User: The target is UDP-glucose 4-epimerase from Bacteroidota: MNKANILVTGGLGYIGSHTSVELINNGYNVTIVDSLINSEKFILERIEKITGKKIPFYEFDITNYKKTSECFKENNFDFVIHFAALNQLMSQLNILIST

The starting binder is a nanobody, numbered sequentially: QVQLQESGGGLVQAGGSLRLSCAASGRTSGISLMGWFRQAPGKEREFVATIILLISPAYYTDSVKGRFTISRDNAKNTVYLQMNSLKPDDTAVYYCAALISFVDTDVNLSTDFYWGQGTQVTVSS

Modelled complex:
């Protein structure tokens, strides 16, 4: 059964990675975008090990319009969870979420 | 446009409890998460808790873990913050926030944060 295609931006951060695991375990198709500014690539491998699923991953800053447009054209996303925007908001408020 | 209305704030003794509510209305179909922030006098607004609406995992700042619980009503675009074991340091205006993300006709990601007016929580010693 096909479930919705979900884009998770900031998906290798603390909230994003935990949420990506939950989405995959609930049968959603997840694609991750992360710039790796405040996260590490090995988190992707951990998500894949926990879920048993290969996860499409793009390394770029979502504010890059060209790369974002290409990513959206290559995929049929039904929903976006934009943790990169949440993380940016918290940085502007001088608040950091620690693991 | 989305409108957020908080309620449930008030004055409470240390060790007490309060339950905040936030009702979302208007164009709510794109809300991906809702959450609570707080602002004490003379401080910056800080994150408290968030819930991801699609599947309801919740995340908390460290200072409230084990004391605060965020939840949602499946039938409504309403979230709650149950605040137990309240401390004077929890005194703040509590703001509800919602994040909406959507793709416009030009395949652009658009993201809007919406804020409520805030509800005062005062914890006396």
């Amino acid at each position: 059964m096909n479930k919705a295609n979900i884009l998770v931006t900031g998906g290798l951060g603390y909230i994003g990675s935990h949420t990506s695991v939950e989405l995959i375990n609930n049968g959603y198709n997840v694609t991750i975008v992360d710039s790796l500014i405040n996260s590490e690539k090995f988190i992707l491998e951990r998500i894949e090990k926990i879920t048993g699923k290969k996860i499409p991953f793009y390394e770029f800053d979502i504010t890059n319009y060209k790369k974002t447009s290409e990513c959206f054209k290559e995929n049929n996303f039904d929903f976006v969870i934009h943790f990169a925007a949440l993380n940016q908001l918290m940085s502007q408020l001088n608040i950091l979420i620690s693991t | 446009q989305v409108q957020l209305q908080e309620s449930g704030g008030g004055l409470v003794q240390a060790g007490g409890s309060l339950r905040l509510s936030c009702a979302a209305s208007g164009r709510t179909s794109g809300i991906s998460l809702m959450g609570w922030f707080r602002q004490a006098p003379g401080k910056e607004r800080e994150f408290v808790a968030t819930i991801i609406l699609l599947i309801s995992p919740a995340y908390y700042t460290d200072s409230v873990k084990g004391r605060f619980t965020i939840s949602r009503d499946n039938a409504k675009n309403t979230v709650y913050l149950q605040m137990n074991s309240l401390k004077p340091d929890d005194t703040a205006v509590y703001y509800c926030a919602a994040l909406i993300s959507f793709v416009d006709t030009d395949v652009n990601l658009s993201t809007d944060f919406y804020w409520g007016q805030g509800t005062q929580v005062t914890v006396s010693s």

Where do they meet?

Model: On a largely hydrophobic site. CDR2 lies along the target helix carrying I15, T19 and L23, CDR1 meets target I81 and F83, and CDR3 covers target F72, V80 and H82. The framework rests against target L89, M90 and L93. All structures and binding changes here are computed predictions, not measurements.

User: Binder S32 touches target I81, binder T50 grazes target I15, and binder I52 meets target T19, I81 and F83. After S32G, T50R and I52Y, does binding go down?

Model: Yes, predicted binding drops sharply, and the binder cannot be placed reliably. Two bulkier CDR2 side chains may crowd the interface. The start remains the incumbent, the best design so far, on which each new design builds.

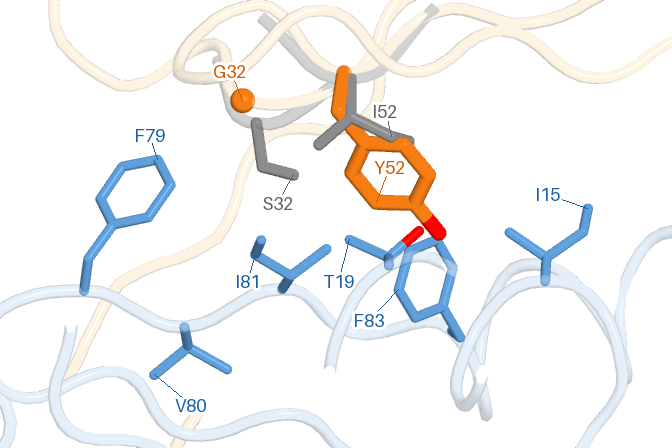
I52Y and S32G overlaid on the earlier pose near target T19, I81 and F83, with old side chains gray, new ones orange and target residues blue. Throughout, dashed lines are the polar contacts of just the one model drawn; a bond that most other predictions lack is treated as absent in the text.

User: In CDR3, L109 contacts target I62, F72, V80 and H82, while binder T111 hydrogen-bonds to that histidine. Do L109F and T111I reduce affinity?

Model: Yes, predicted affinity decreases. Phenylalanine keeps the same neighbours but may fit them less well, and isoleucine has no hydroxyl to make the hydrogen bond.

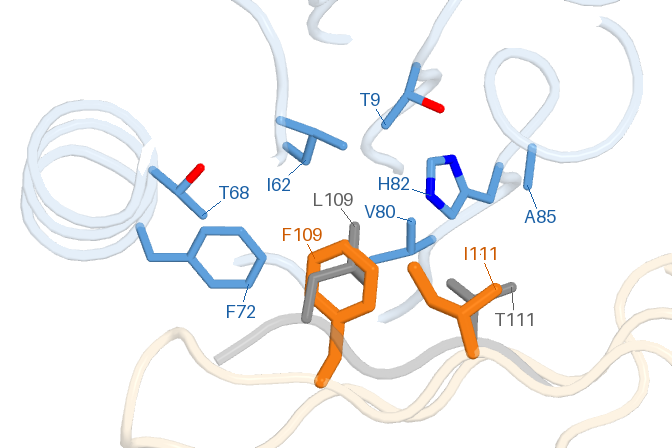
L109F and T111I beside target I62, F72, V80 and H82.

User: In CDR2, L54 touches target I6, L23 and Y28, and binder I55 touches target E22, L23, N26 and Y28. With L54V and I55R, plus T111Y at target H82, is binding kept, gained or lost?

Model: It is predicted to be kept, so the incumbent stays. Arginine forms a salt bridge with target E22 and a hydrogen bond to N26. Losses may offset these: valine no longer reaches target I6, and tyrosine gives up the bond to H82.

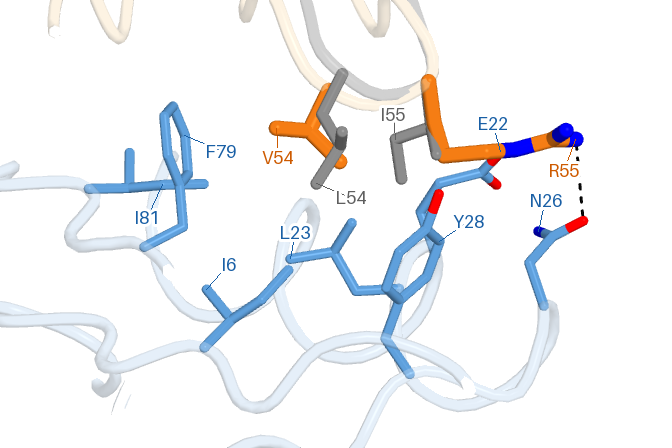
I55R and L54V among target E22, L23, N26 and Y28.

User: CDR3's S101 and V103 touch target V80 and F72, respectively. With S101A and V103I, would the complex be more or less stable?

Model: More stable, in the prediction, and both mutations enter the incumbent. Alanine adds target H82, while the longer isoleucine adds F77 and V80. Together they probably cover this nonpolar patch more fully.

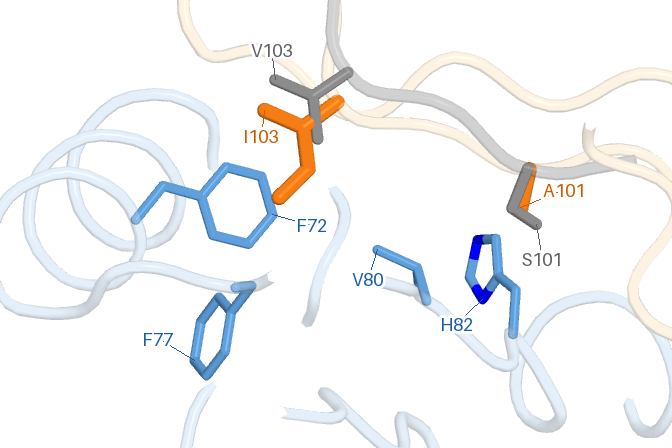
V103I and S101A with target F72, F77, V80 and H82.

User: Binder I52 spans target T19, I81 and F83. Binder Y59 lies against target I15 and H18 and hydrogen-bonds to T19. If we make I52V and Y59W, do we lose affinity?

Model: Yes, computed affinity falls steeply. Valine loses target I81, and tryptophan reaches Y14 but makes no hydrogen bonds to T19. Either change could disturb how CDR2 sits.

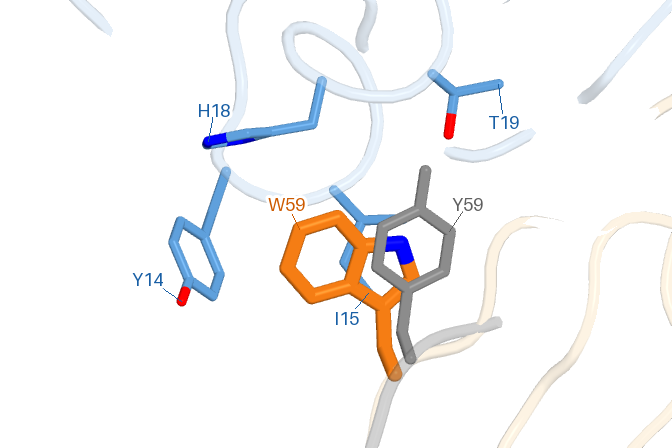
Y59W near target Y14, I15, H18 and T19.

User: Binder L54 nestles among target I6, L23, Y28 and F79. Binder T50 only brushes target I15, as binder N108 does target Y65 and F72. Do T50S, L54R and N108Q weaken binding?

Model: Yes, predicted binding is much weaker, with no dependable structure to inspect. Placing a charge in leucine's hydrophobic surroundings is a plausible cause, though it is not isolated.

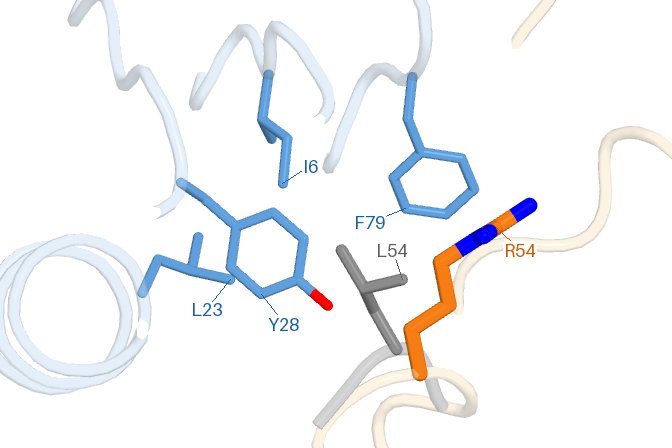
L54R with target I6, L23, Y28 and F79.

User: CDR1's L33 contacts target F83, and CDR3's N108 skims target Y65 and F72. After L33Y and N108R, does binding go down?

Model: Yes, modelled binding goes far down. Tyrosine trades target F83 for L86, arginine settles against target Y65, and binder A101 loses target H82. The rigid ring may be too bulky for leucine's place.

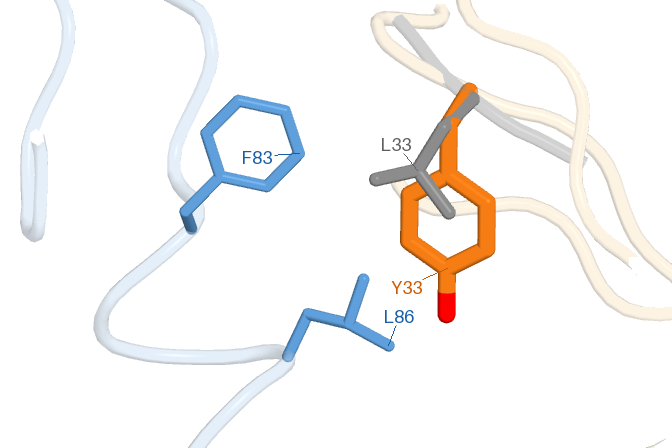
L33Y beside target F83 and L86.

User: Binder I52 meets target T19, I81 and F83, and binder I103 meets target F72, F77 and V80. Do I52L and I103F reduce affinity?

Model: Yes, expected affinity decreases greatly, and the binding arrangement becomes uncertain. Both mutations preserve hydrophobicity, so altered branching or added bulk is the likelier problem.

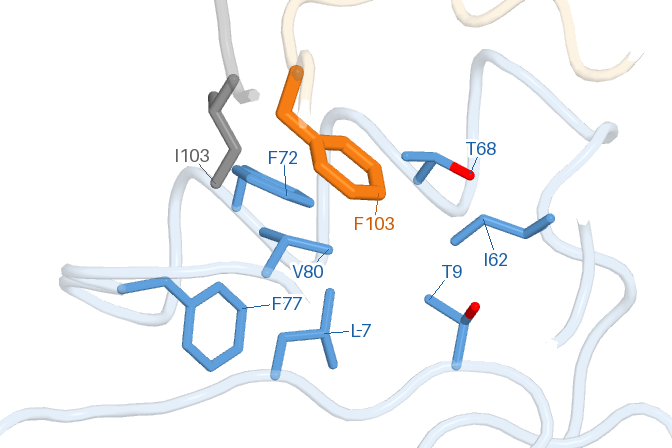
I103F among target I62, F72, F77 and V80.

User: Binder L33 touches target F83, and CDR3's V107 touches target F72. Would a design with L33I and V107N keep, gain or lose binding?

Model: It is predicted to gain, and becomes the incumbent. Isoleucine contacts target I81, F83 and L86, while asparagine keeps F72 and adds K73. Binder L99 also reaches target A85. Branching nearer the backbone may suit position 33, and a polar amide may suit the neighbouring lysine.

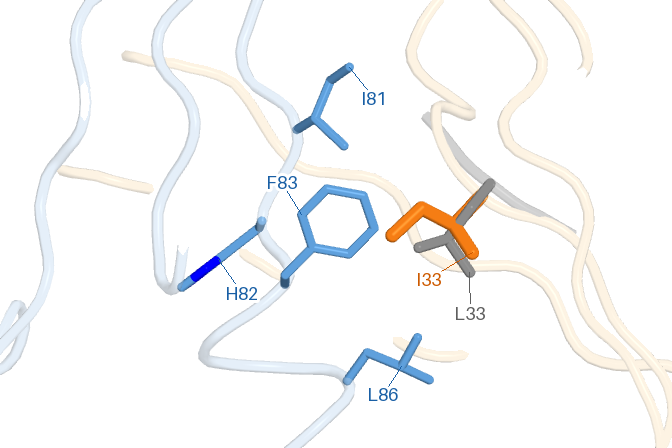
L33I with target I81, H82, F83 and L86.

User: Binder I55 lies along target E22, L23, N26 and Y28, and binder Y59 hydrogen-bonds to target T19. Would I55V and Y59L make the complex more or less stable?

Model: Far less stable, as modelled. Valine retains its partners. Leucine still touches target I15 and H18 but cannot bond to T19, and binder L54 loses target Y28. Removing tyrosine's ring and hydroxyl is the likelier cause.

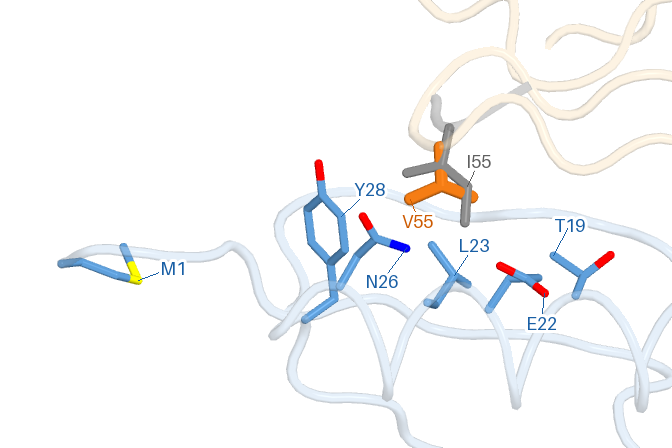
I55V near target E22, L23, N26 and Y28.

User: Binder I33 contacts target I81, F83 and L86, and binder L54 contacts target I6, L23, Y28 and F79. If we make I33F and L54F, do we lose affinity?

Model: Yes, predicted affinity falls heavily. Binder F54 keeps its neighbours, but F33 retains only target L86. This echoes tyrosine and suggests that aromatic rings fit poorly at 33.

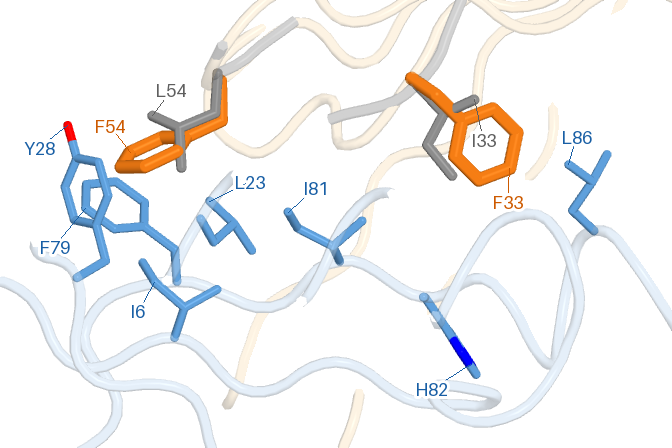
L54F and I33F with target L23, Y28, F79, I81 and L86.

User: Binder L54 occupies that same patch, and binder L109 sits among target I62, F72, V80 and H82. Do L54P and L109K weaken binding?

Model: Yes, severely in the prediction. Proline loses target L23, and lysine touches only T68 and F72. Burying lysine's charge is probably costly, and proline may also distort the CDR2 backbone.

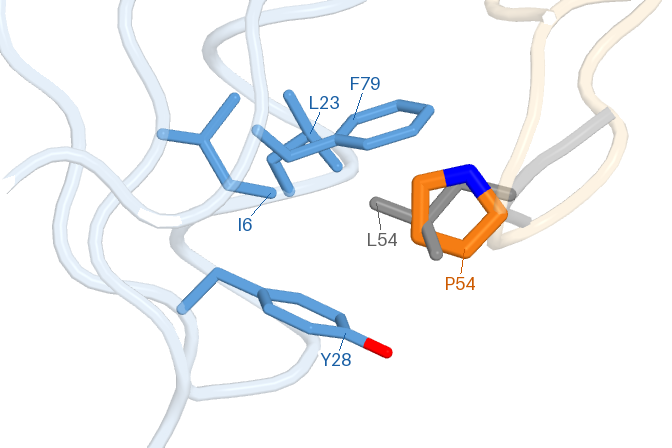
L54P beside target I6, L23, Y28 and F79.

User: Binder I33 touches target I81, F83 and L86, and CDR3's L99 touches target H82 and A85. After I33M and L99M, does binding go down?

Model: No, computed binding stays about level, and the incumbent is retained. Binder M33 loses target I81, while binder M99 adds target L86. Flexible, nonpolar methionine apparently adapts to both places.

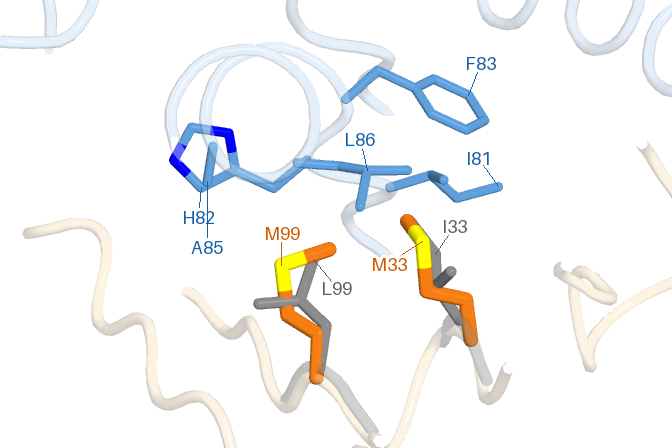
I33M and L99M near target I81, F83, A85 and L86.

User: Binder I33 has those same hydrophobic partners, whereas binder N108 hardly reaches target F72. Do I33T and N108Q reduce affinity?

Model: Yes, modelled affinity decreases. Glutamine hydrogen-bonds to the backbone of target Y65 and touches T68, but threonine merely grazes I81. The lost hydrophobic contact at 33 probably outweighs the new bond.

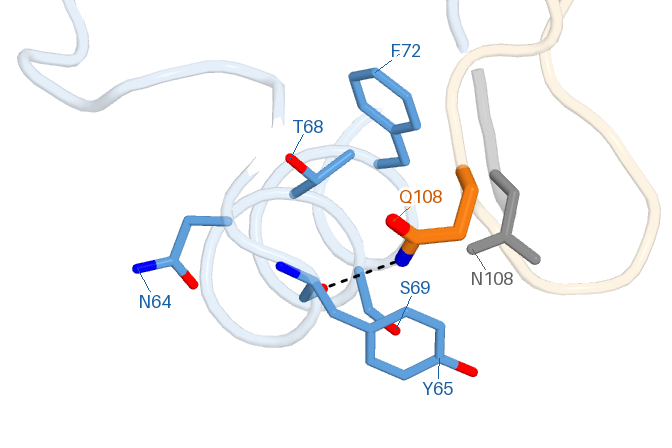
N108Q with target Y65, T68, S69 and F72.

User: Binder L54 contacts target I6, L23, Y28 and F79, CDR2's P57 brushes target T19, and CDR3's F113 touches target A85 and L89. With L54I, P57L and F113L, is binding kept, gained or lost?

Model: A gain is predicted, and all three join the incumbent. Binder L57 now lies against target T19 and E22. Binder I54 keeps only target Y28 and F79, binder L113 keeps target L89, and binder T111 loses its hydrogen bond. Better coverage of the helix may explain the gain, but no mutation is tested alone.

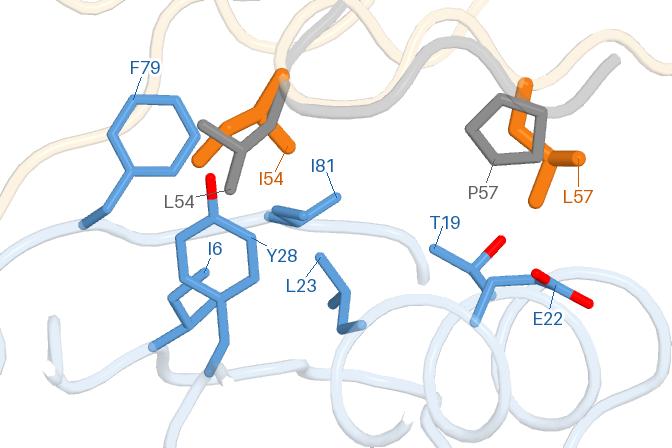
L54I and P57L among target T19, E22, Y28 and F79.

User: CDR1's I31 lightly touches target F79, and binder L109 contacts target I62, F72, V80 and H82. Would I31V and L109V make the complex more or less stable?

Model: Much less stable, by prediction. Position 31 remains peripheral, but binder V109 loses target V80 and H82, and neighbouring CDR3 residues lose target F77 and K73. Valine is probably too short to fill this pocket.

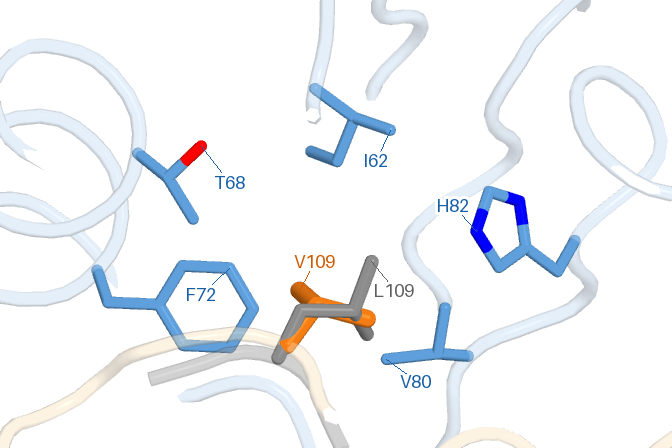
L109V with target I62, F72, V80 and H82.

User: Binder G30 has no lasting contact, binder I52 meets target T19, I81 and F83, and binder F102 skims target V80. If we make G30S, I52T and F102G, do we lose affinity?

Model: Yes, expected affinity falls. Threonine keeps only target I81, and binder Y59 loses a hydrogen bond to target T19. Binder S30 and G102 make no stable contacts but could alter loop flexibility, so the cause is unclear.

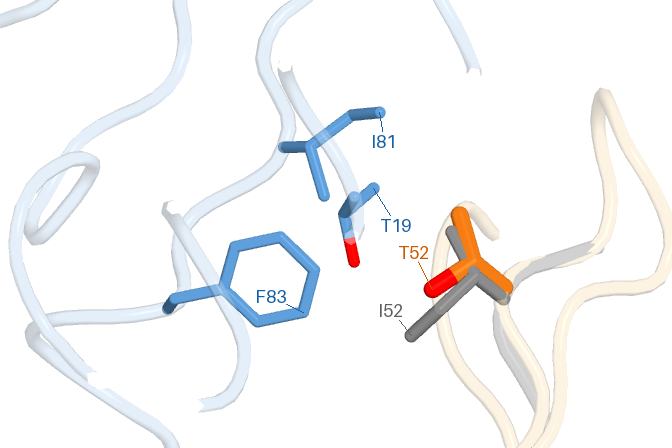
I52T beside target T19, I81 and F83.

User: Binder I52 has those same partners, S56 has no regular one, and T111 touches target H82. Do I52T, S56G and T111S weaken binding?

Model: No, predicted binding looks unaffected, and the incumbent stands. Threonine again keeps only target I81, serine scarcely reaches H82, and binder Y59 loses its bonds to target T19. A new hydrogen bond from binder S32 to target V80's backbone may compensate, but the contacts do not fully explain this result.

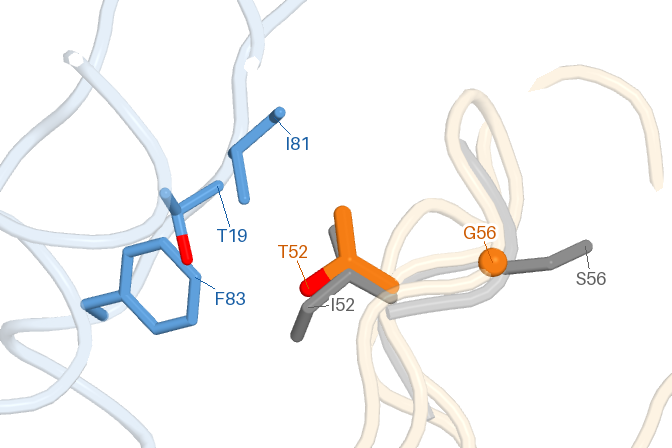
I52T and S56G near target T19, I81 and F83.

User: Which design is best overall?

Model: The one carrying L33I, L54I, P57L, S101A, V103I, V107N and F113L. Its interface is modelled with confidence, and its predicted binding is far better than the start's: QVQLQESGGGLVQAGGSLRLSCAASGRTSGISIMGWFRQAPGKEREFVATIILIISLAYYTDSVKGRFTISRDNAKNTVYLQMNSLKPDDTAVYYCAALIAFIDTDNNLSTDLYWGQGTQVTVSS

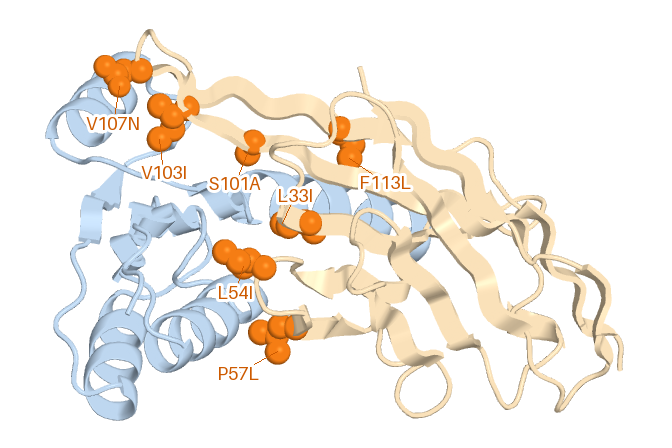
The final complex, with the target pale blue, the binder pale orange and side chains that differ from the start as orange spheres.

User: What does this target want from a binder?

Model: The predictions favor well-fitted aliphatic side chains, although grouped mutations leave individual effects inferred. In CDR1, that means isoleucine at 33 against target I81, F83 and L86, with methionine tolerated. In CDR3, it means leucine at 109, alanine at 101 and isoleucine at 103 around target F72, V80 and H82, with polar asparagine at 107 near target K73. Position 111 is more forgiving.

In CDR2, they favor isoleucine at 52 and 54, leucine at 57 and tyrosine at 59, though threonine at 52 and loss of tyrosine's hydrogen bonds are tolerated in one combination. Binder F37, F47, L113 and W115 supply hydrophobic cover for the target helix around L89.

The predictions disfavor designs with aromatic rings or threonine at 33, charges at 54 or 109, a smaller or larger residue at 109, or a replacement for Y59. Extra polar bonds at the rim do not appear worth sacrificing hydrophobic fit.